Target, an RNA methyltransferase from Thermodesulfobacteriota: MTKRAEIYLALVHYPVLNRQGDKICSAITNLDIHDIARTCTTFGVEGFFIVTPSQEQKALAQRVMKHWLTGAGGRFNPDRKRAFEQVTIVDSVAEAIELIGHPRDQIGMFATSARKIDECISWERFEKIVYKPEFECILLLFGTASGLHEECLHECDGVICPIYGPTDYNHLSVRSAVAITLDRITGIRRQ

Starting design, an 83-residue minibinder: MRRIRSREEALRFAREVVRRLAERFRDRMDEEFRELVRRVERALRNGNEALAEAVVKIIASGVDDEEDLFNYVIDSALIVELQ

Backbone model:
Amino acid sequence: MTKRAEIYLALVHYPVLNRQGDKICSAITNLDIHDIARTCTTFGVEGFFIVTPSQEQKALAQRVMKHWLTGAGGRFNPDRKRAFEQVTIVDSVAEAIELIGHPRDQIGMFATSARKIDECISWERFEKIVYKPEFECILLLFGTASGLHEECLHECDGVICPIYGPTDYNHLSVRSAVAITLDRITGIRRQ
Amino acid sequence: MRRIRSREEALRFAREVVRRLAERFRDRMDEEFRELVRRVERALRNGNEALAEAVVKIIASGVDDEEDLFNYVIDSALIVELQ
Repeated sequence: MTKRAEIYLALVHYPVLNRQGDKICSAITNLDIHDIARTCTTFGVEGFFIVTPSQEQKALAQRVMKHWLTGAGGRFNPDRKRAFEQVTIVDSVAEAIELIGHPRDQIGMFATSARKIDECISWERFEKIVYKPEFECILLLFGTASGLHEECLHECDGVICPIYGPTDYNHLSVRSAVAITLDRITGIRRQ
Repeated sequence: MRRIRSREEALRFAREVVRRLAERFRDRMDEEFRELVRRVERALRNGNEALAEAVVKIIASGVDDEEDLFNYVIDSALIVELQ
């Protein structure tokens, strides 16, 4: 197998949708930070961005991160420190792109959605995009709350089809959606 | 699990949770971490209901791993602002 594209992940807190379809800024949860950082580290993701323009939310998240990165938490749990080293808090997806440092046309932006969107990218096709890359890297966007606002989707190079199981239950947490996505595109146990 | 029925019950429960976890992980904590735990314990003794409520919610969420539980309790204290 040829080398895959570098993978970056953004957890987007703004703009996202609430259950009523309103555009909101969701709150950062420490469970999301911990679990997604651990998952990204497990699957070799190059960087994990938490996206929010809220200065209050950024300050709270940075306080937690400082504890694990440079504070006593990191000495208490070196494995957790390693996971948090992947995390960067940014104001916007545009800032994440700037920090990646590749020209924009070499960064493939792909969104995930629980909602069915016409002409979504199948998982089989997305794996091919990752493993026969025309992009230097892939930035995966995950929406919090009820999902990414359409303005984020419109800036993407594609939207990946929903994760379906054998039932009609379609309410995966974002932490689960990240884990399943990364396992599907980077998992070792295909043999 | 039994539902917590009063603010006083929540404070007592949170104090016991923190005490037990601090004992469990005593030998892994350095002095800076132990001082943070002492700050958490003092806040609960002084009636910090927001912190007690956060601890109750973490337990109710069903976190099984005691180290993760301790991590989240400490995160909550950092967020609630123990000053």

The site on the target is mostly helical. It offers aromatic and aliphatic surfaces (L31, L60, V64, H67, W68, F76), polar groups (N30, H34, D35, N77) and several arginines (R38, R63, R75, R80). The binder lays helix 4 across this site, while the end of helix 1, the following loop and the start of helix 2 gather around target A72, R75 and F76.

All structures and outcomes here are computed predictions, not measurements, and real binding may differ. Each mutant is made from, and compared with, the best design so far, called the incumbent.

## Mutant 1: R24E

What happens when the charge at binder position 24, in helix 1, is reversed by R24E?

Result: The mutant is a better predicted binder and becomes the incumbent. Neither side chain makes a lasting contact with the target. Elsewhere, binder S76 and the backbone of Y72 gain hydrogen bonds to target N30, while binder E67 loses its hold on target F76 and N77. A more negative binder may suit this arginine-rich site, but any such effect is indirect.

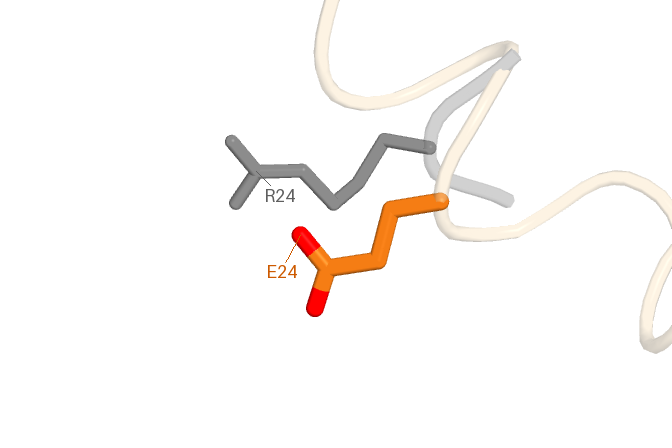
R24E, with no target residue near enough to draw; close-ups show the old side chain in gray, the new one in orange and target residues in blue. Throughout, dashed lines are the polar contacts of just the one model drawn; only those that persist from model to model count as bonds in the text.

## Mutant 2: D75M

How does D75M, an exchange of acid for hydrophobe in helix 4, fare?

Result: It is a far poorer predicted binder, and D75 stays. The aspartate hydrogen-bonds to target N30, H34 and W68, whereas the mutant cannot be placed reliably on the target. Methionine has no carboxylate to serve these polar groups, which is the likely cause.

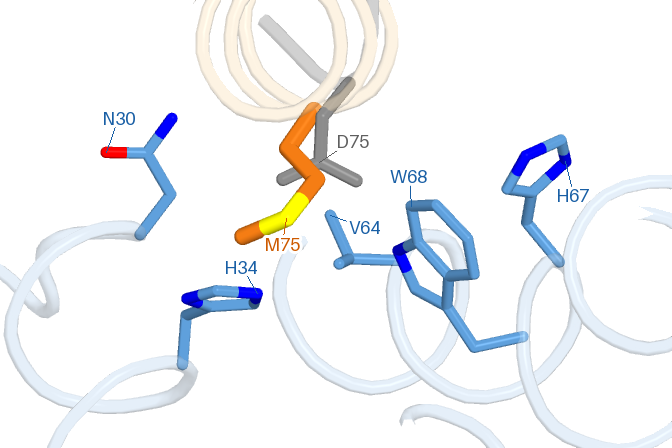
D75M among target N30, H34, V64, H67 and W68.

## Mutant 3: D68E

Does lengthening an acid in helix 4, with D68E, matter?

Result: Predicted binding is essentially unchanged, so the incumbent keeps D68. Both acids form salt bridges with target R38 and R80. These long, flexible arginines can probably adjust to the extra methylene group.

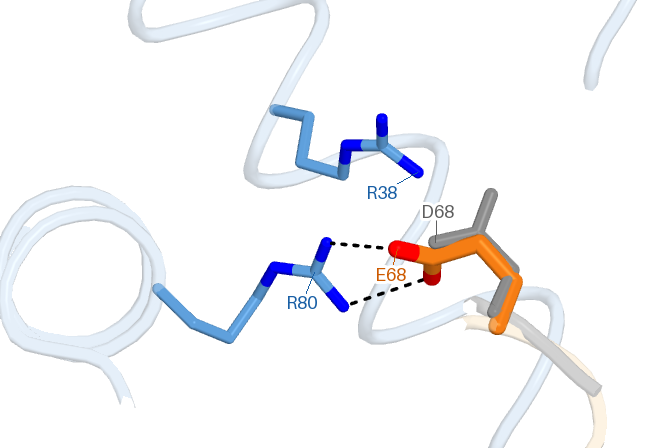
D68E beside target R38 and R80.

## Mutant 4: F70V and Y72L

What follows when F70V and Y72L turn two aromatic residues of helix 4 aliphatic?

Result: The pair makes a much poorer predicted binder and is dropped. In the incumbent, F70 rests on target F76, while Y72 lies against target L31 and H34 and hydrogen-bonds to D35 and, through its backbone, N30. No dependable complex emerges for the mutant. Losing ring surface and the tyrosine hydroxyl could both contribute.

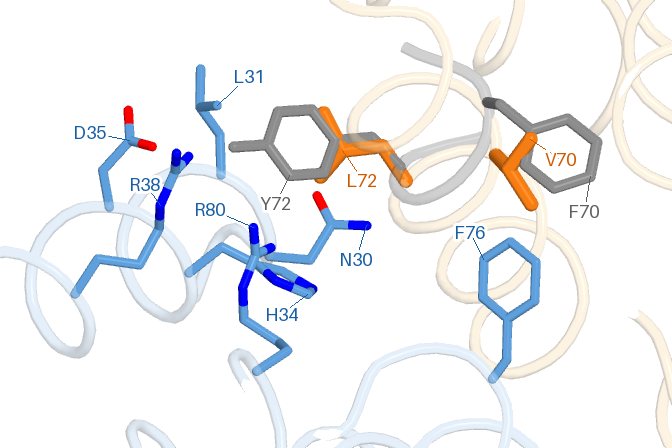
F70V and Y72L with nearby target residues, including N30, L31, H34, D35 and F76.

## Mutant 5: F33I

What does F33I, near the start of helix 2, do?

Result: A far poorer predicted binder results, and F33 is retained. The ring touches target H67, A72 and F76, but isoleucine reaches only A72. Binder M29 also loses target F76, and binder S76 loses target N30. New contacts from binder E67 and L82 do not make up the difference. The position seems to need the breadth of a ring as well as hydrophobicity.

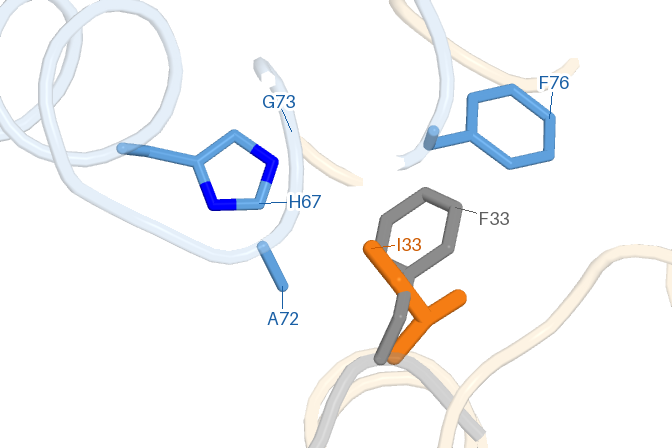
F33I facing target H67, A72, G73 and F76.

## Mutant 6: M29F and L78E

How does the design respond to M29F in the loop after helix 1, together with L78E in helix 4?

Result: It becomes a much poorer predicted binder, and neither substitution is kept. M29 contacts target F76, and L78 leans on target H67 while its backbone hydrogen-bonds to R63. The mutant's position on the target is uncertain. Crowding in the loop or a charge at a packing site might be responsible.

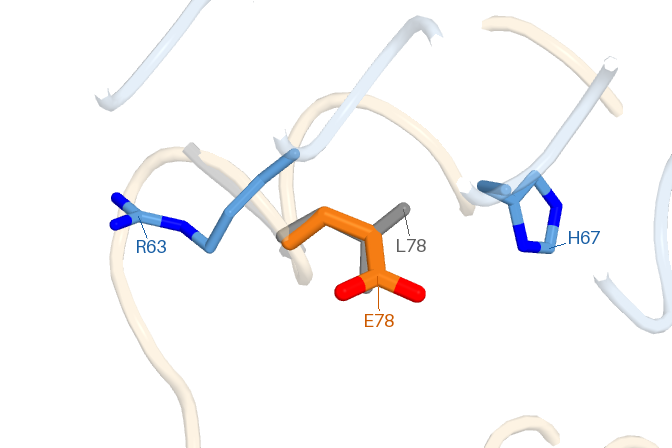
L78E near target R63 and H67.

## Mutant 7: F33A and S76A

What comes of placing alanines in helices 2 and 4, with F33A and S76A?

Result: This is a far poorer predicted binder, so the incumbent stands. The substitutions remove the ring that meets target H67, A72 and F76 and the hydroxyl that bonds to target N30, and no convincing bound arrangement remains. F33I suggests that losing the ring could be enough, but the share due to S76A is unknown.

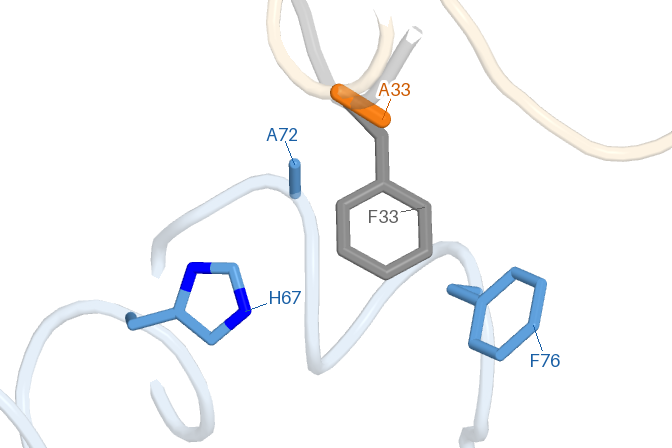
F33A opposite target H67, A72 and F76.

## Mutant 8: E67Q

What is the effect of neutralizing a helix 4 glutamate with E67Q?

Result: The mutant is a poorer predicted binder, and E67 remains. Either side chain only grazes target F76 and N77, though the hydrogen bond from binder S76 to target N30 disappears. The local contacts do not explain the outcome; weaker attraction to a positive site is one possibility.

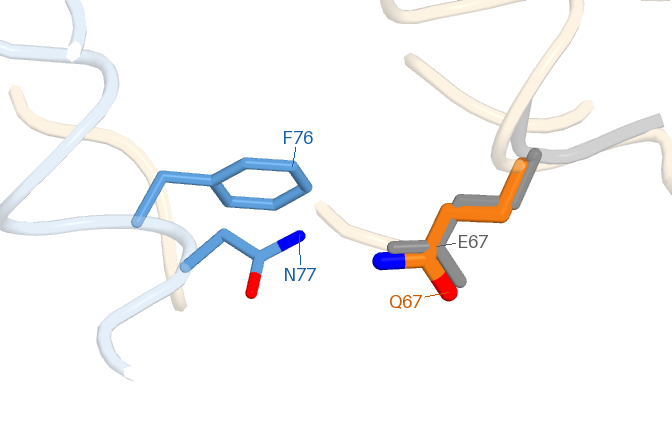
E67Q next to target F76 and N77.

## Mutant 9: R28N and D30Q

What if R28N, at the end of helix 1, and D30Q, in the following loop, replace charges with amides?

Result: Together they give a much poorer predicted binder and are discarded. R28 lies against target F76 and hydrogen-bonds to its backbone, while D30 forms a salt bridge with target R75. The mutant has no well-defined docking position. Asparagine may be too short for the first role, and glutamine lacks the charge for the second.

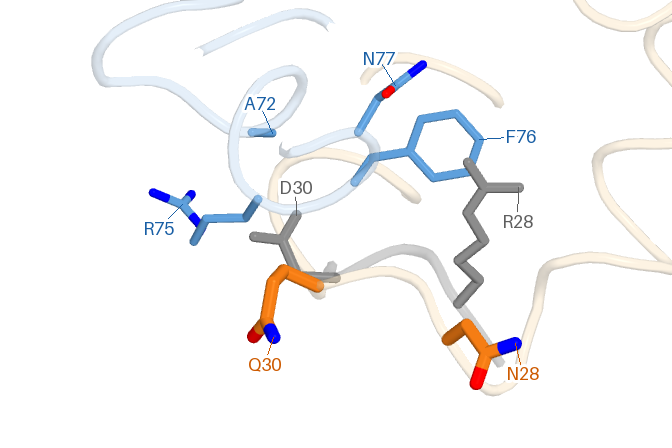
R28N and D30Q with target A72, R75, F76 and N77.

## Mutant 10: F70T

How does a small polar residue, introduced by F70T, perform in helix 4?

Result: Threonine makes a poorer predicted binder, so F70 stays. The new side chain still touches target F76. Binder E67 gains a hydrogen bond to target N77 and binder I74 gains contact with target H67, but the hydrogen bonds from binder S76 and L78 to target N30 and R63 are lost. This suggests that helix 4 settles differently without the ring.

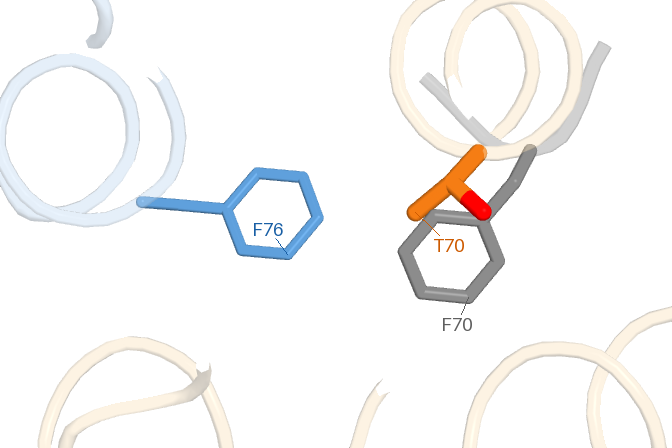
F70T against target F76.

## Mutant 11: N71P

What happens when N71P puts proline into helix 4?

Result: The design is a far poorer predicted binder and is set aside. N71 sits against target W68, whereas the proline version finds no reliable fit. Proline lacks the backbone NH needed for helical hydrogen bonding, so it probably distorts the main contact helix.

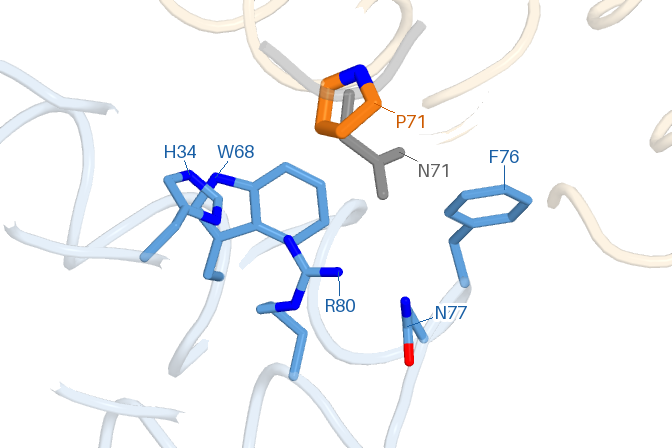
N71P amid target H34, W68, F76, N77 and R80.

## Mutant 12: R28K

Are arginine and lysine interchangeable in helix 1, as in R28K?

Result: No, lysine gives a poorer predicted binder, and R28 is kept. K28 still rests on target F76 but makes no hydrogen bond to its backbone. Since the charge is the same, the shape and hydrogen-bonding reach of the guanidinium group appear to matter.

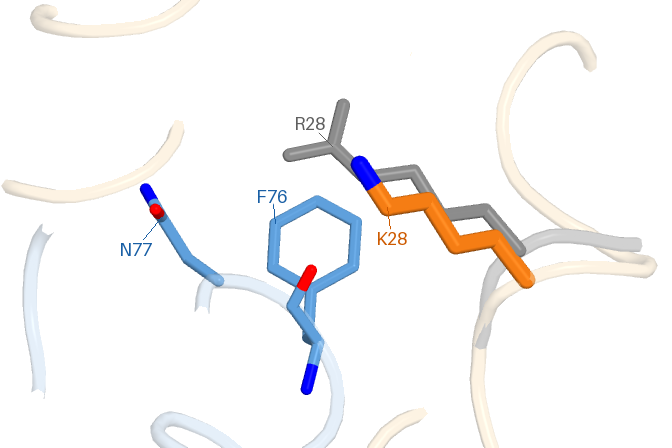
R28K alongside target F76 and N77.

## Mutant 13: F33S and S76H

How do F33S in helix 2 and S76H in helix 4 act in combination?

Result: They yield a much poorer predicted binder, leaving the incumbent in place. The complex becomes too uncertain for new contacts to be read. Serine presumably cannot cover target H67, A72 and F76 as F33 does, in line with the other replacements there. Histidine may also fit badly by target N30, but it is not tested alone.

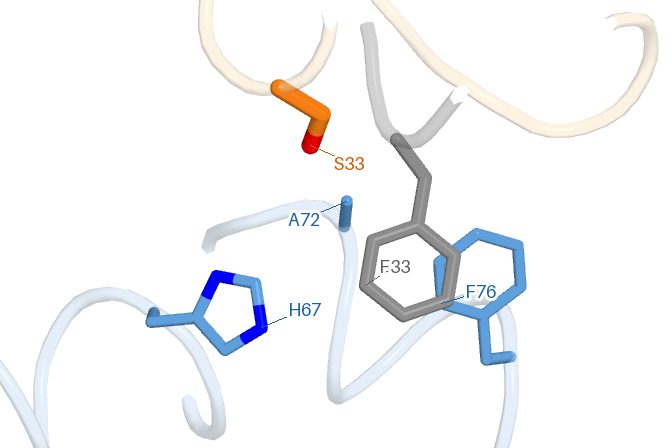
F33S with target H67, A72 and F76.

## Mutant 14: F70Y and L78S

What do two new hydroxyl groups in helix 4, from F70Y and L78S, bring?

Result: The mutant is a far poorer predicted binder and is not carried forward. F70 and L78 offer nonpolar surfaces to target F76 and H67 respectively, and with both changed no trustworthy binding mode appears. Added polarity or lost leucine bulk may spoil this packing, though the two substitutions cannot be judged separately.

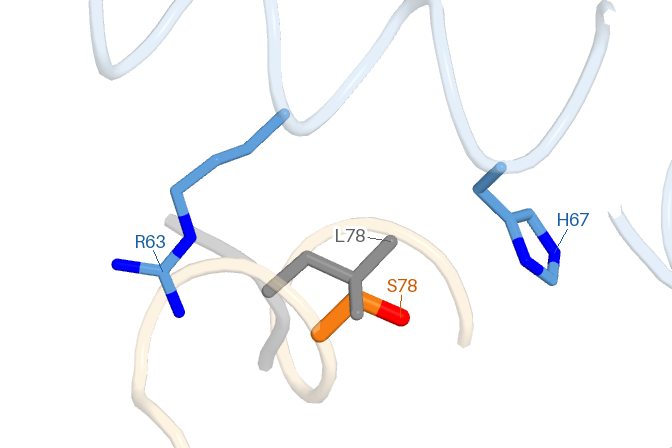
L78S beside target R63 and H67.

## Mutant 15: N71E and L82A

What follows from N71E within helix 4 and L82A at its end?

Result: This is a far better predicted binder, and both substitutions join R24E in the incumbent. E71 keeps the asparagine's contact with target W68, and also touches F76, hydrogen-bonds to N77 and forms a salt bridge with R80. A82 nestles against target R63, where leucine had no consistent partner. Glutamate's reach and charge offer a plausible explanation, but the gain belongs to the pair.

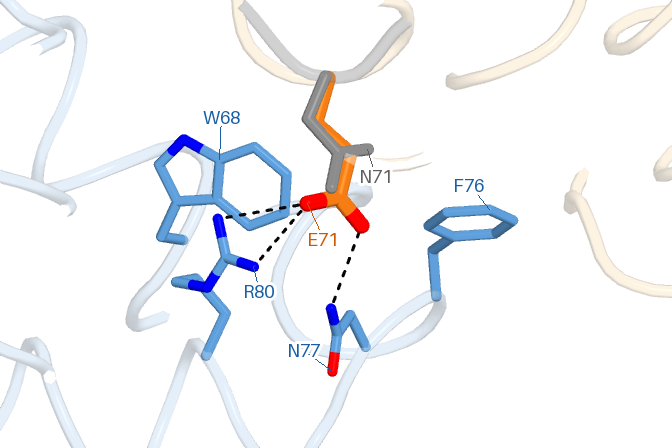
N71E among target W68, F76, N77 and R80.

## Mutant 16: R28H and E71P

How does the design fare with R28H in helix 1 and E71P in helix 4?

Result: It is a much poorer predicted binder, so R28 and E71 remain. The mutant has no credible placement on the target. It gives up the arginine that bonds to the backbone of target F76 and the glutamate that engages target N77 and R80. As with N71P, proline probably disturbs the helix too.

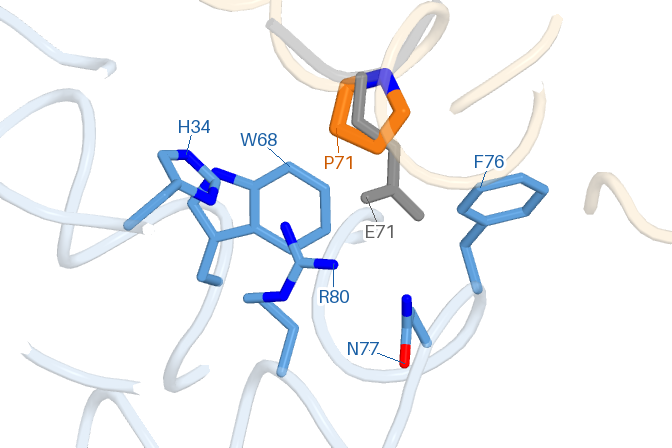
E71P near target H34, W68, F76, N77 and R80.

## Mutant 17: D30E and E71D

What if D30E lengthens the loop acid while E71D shortens an acid in helix 4?

Result: The exchange produces a far poorer predicted binder and is rejected. E30 keeps the salt bridge to target R75 and adds packing against it. D71 still meets target W68 and R80 but loses F76 and N77. Target F76 also loses its contact with binder F70 and its backbone hydrogen bond from binder R28. The pattern suggests that length matters at position 71, although D30E may contribute.

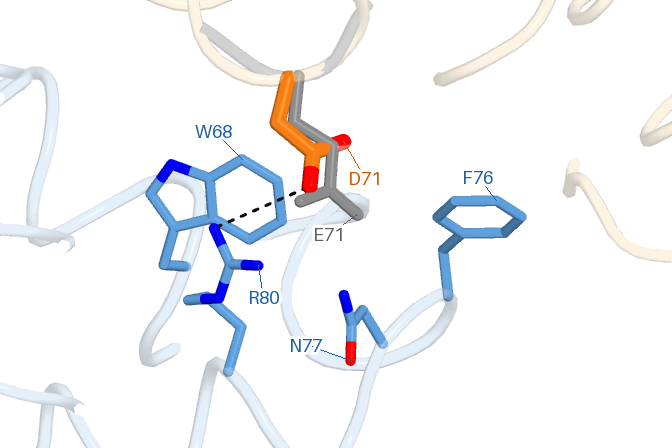
E71D facing target W68, F76, N77 and R80.

## Mutant 18: A60S and A77L

What is the effect of replacing two alanines, with A60S in helix 3 and A77L in helix 4?

Result: The mutant is a better predicted binder and takes over as incumbent. Neither position has a persistent target contact before or after. Binder D75 even loses contact with target V64, and binder E81 its salt bridge to target R63, so the contacts do not account for the gain. Altered packing within the binder is one possibility.

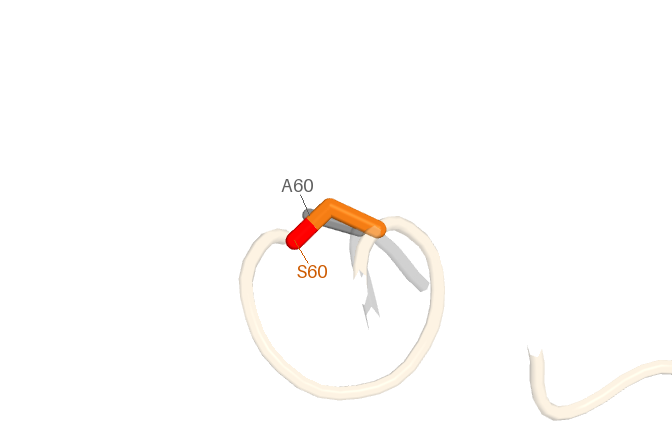
A60S, with no target residue close enough to appear.

## The best design

The best design carries R24E, A60S, N71E, A77L and L82A. It is a far better predicted binder than the start, and its interface is modelled with confidence.

Final sequence: MRRIRSREEALRFAREVVRRLAEEFRDRMDEEFRELVRRVERALRNGNEALAEAVVKIISSGVDDEEDLFEYVIDSLLIVEAQ

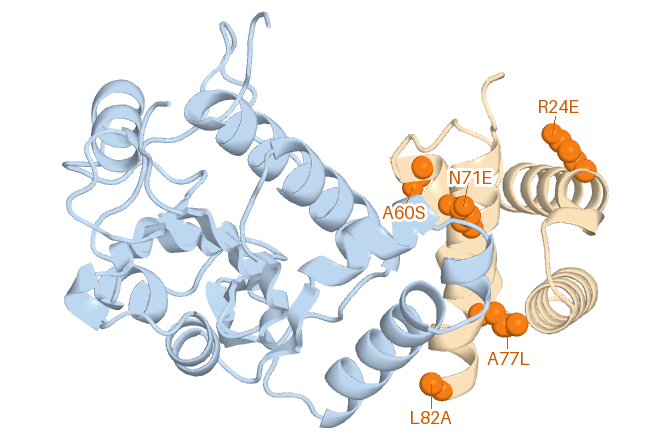
The whole final complex, with the target in pale blue, the binder in pale orange and side chains that differ from the start as orange spheres.

## What this target wants

The predictions favor an unbroken helix 4 bearing well-placed acids. Binder D75 hydrogen-bonds to target N30, H34 and W68. Position 68 can be aspartate or glutamate for pairing with target R38 and R80, while position 71 appears best as glutamate, which spans target W68, F76, N77 and R80. Along the same helix, the best design keeps Y72 against target L31, H34 and D35, S76 by target N30, the nonpolar L78 and I79 over target H67, L60 and V64, and a small A82 by target R63.

Around target F76, the predictions favor phenylalanine at binder position 33 and arginine at 28, accompanied by nonpolar F25 and M29 and by acids at 30 and 32 for target R75. They also prefer glutamate at binder positions 24 and 67 and phenylalanine at 70, although none of these holds a steady target contact in the final model.

The changes to avoid are proline within helix 4, a hydrophobe in place of D75, smaller side chains at 33 or 70, and even the conservative lysine at 28. The evidence for binder positions 29, 30, 72, 76, 78 and 82 comes only from paired substitutions, so their individual needs are less certain.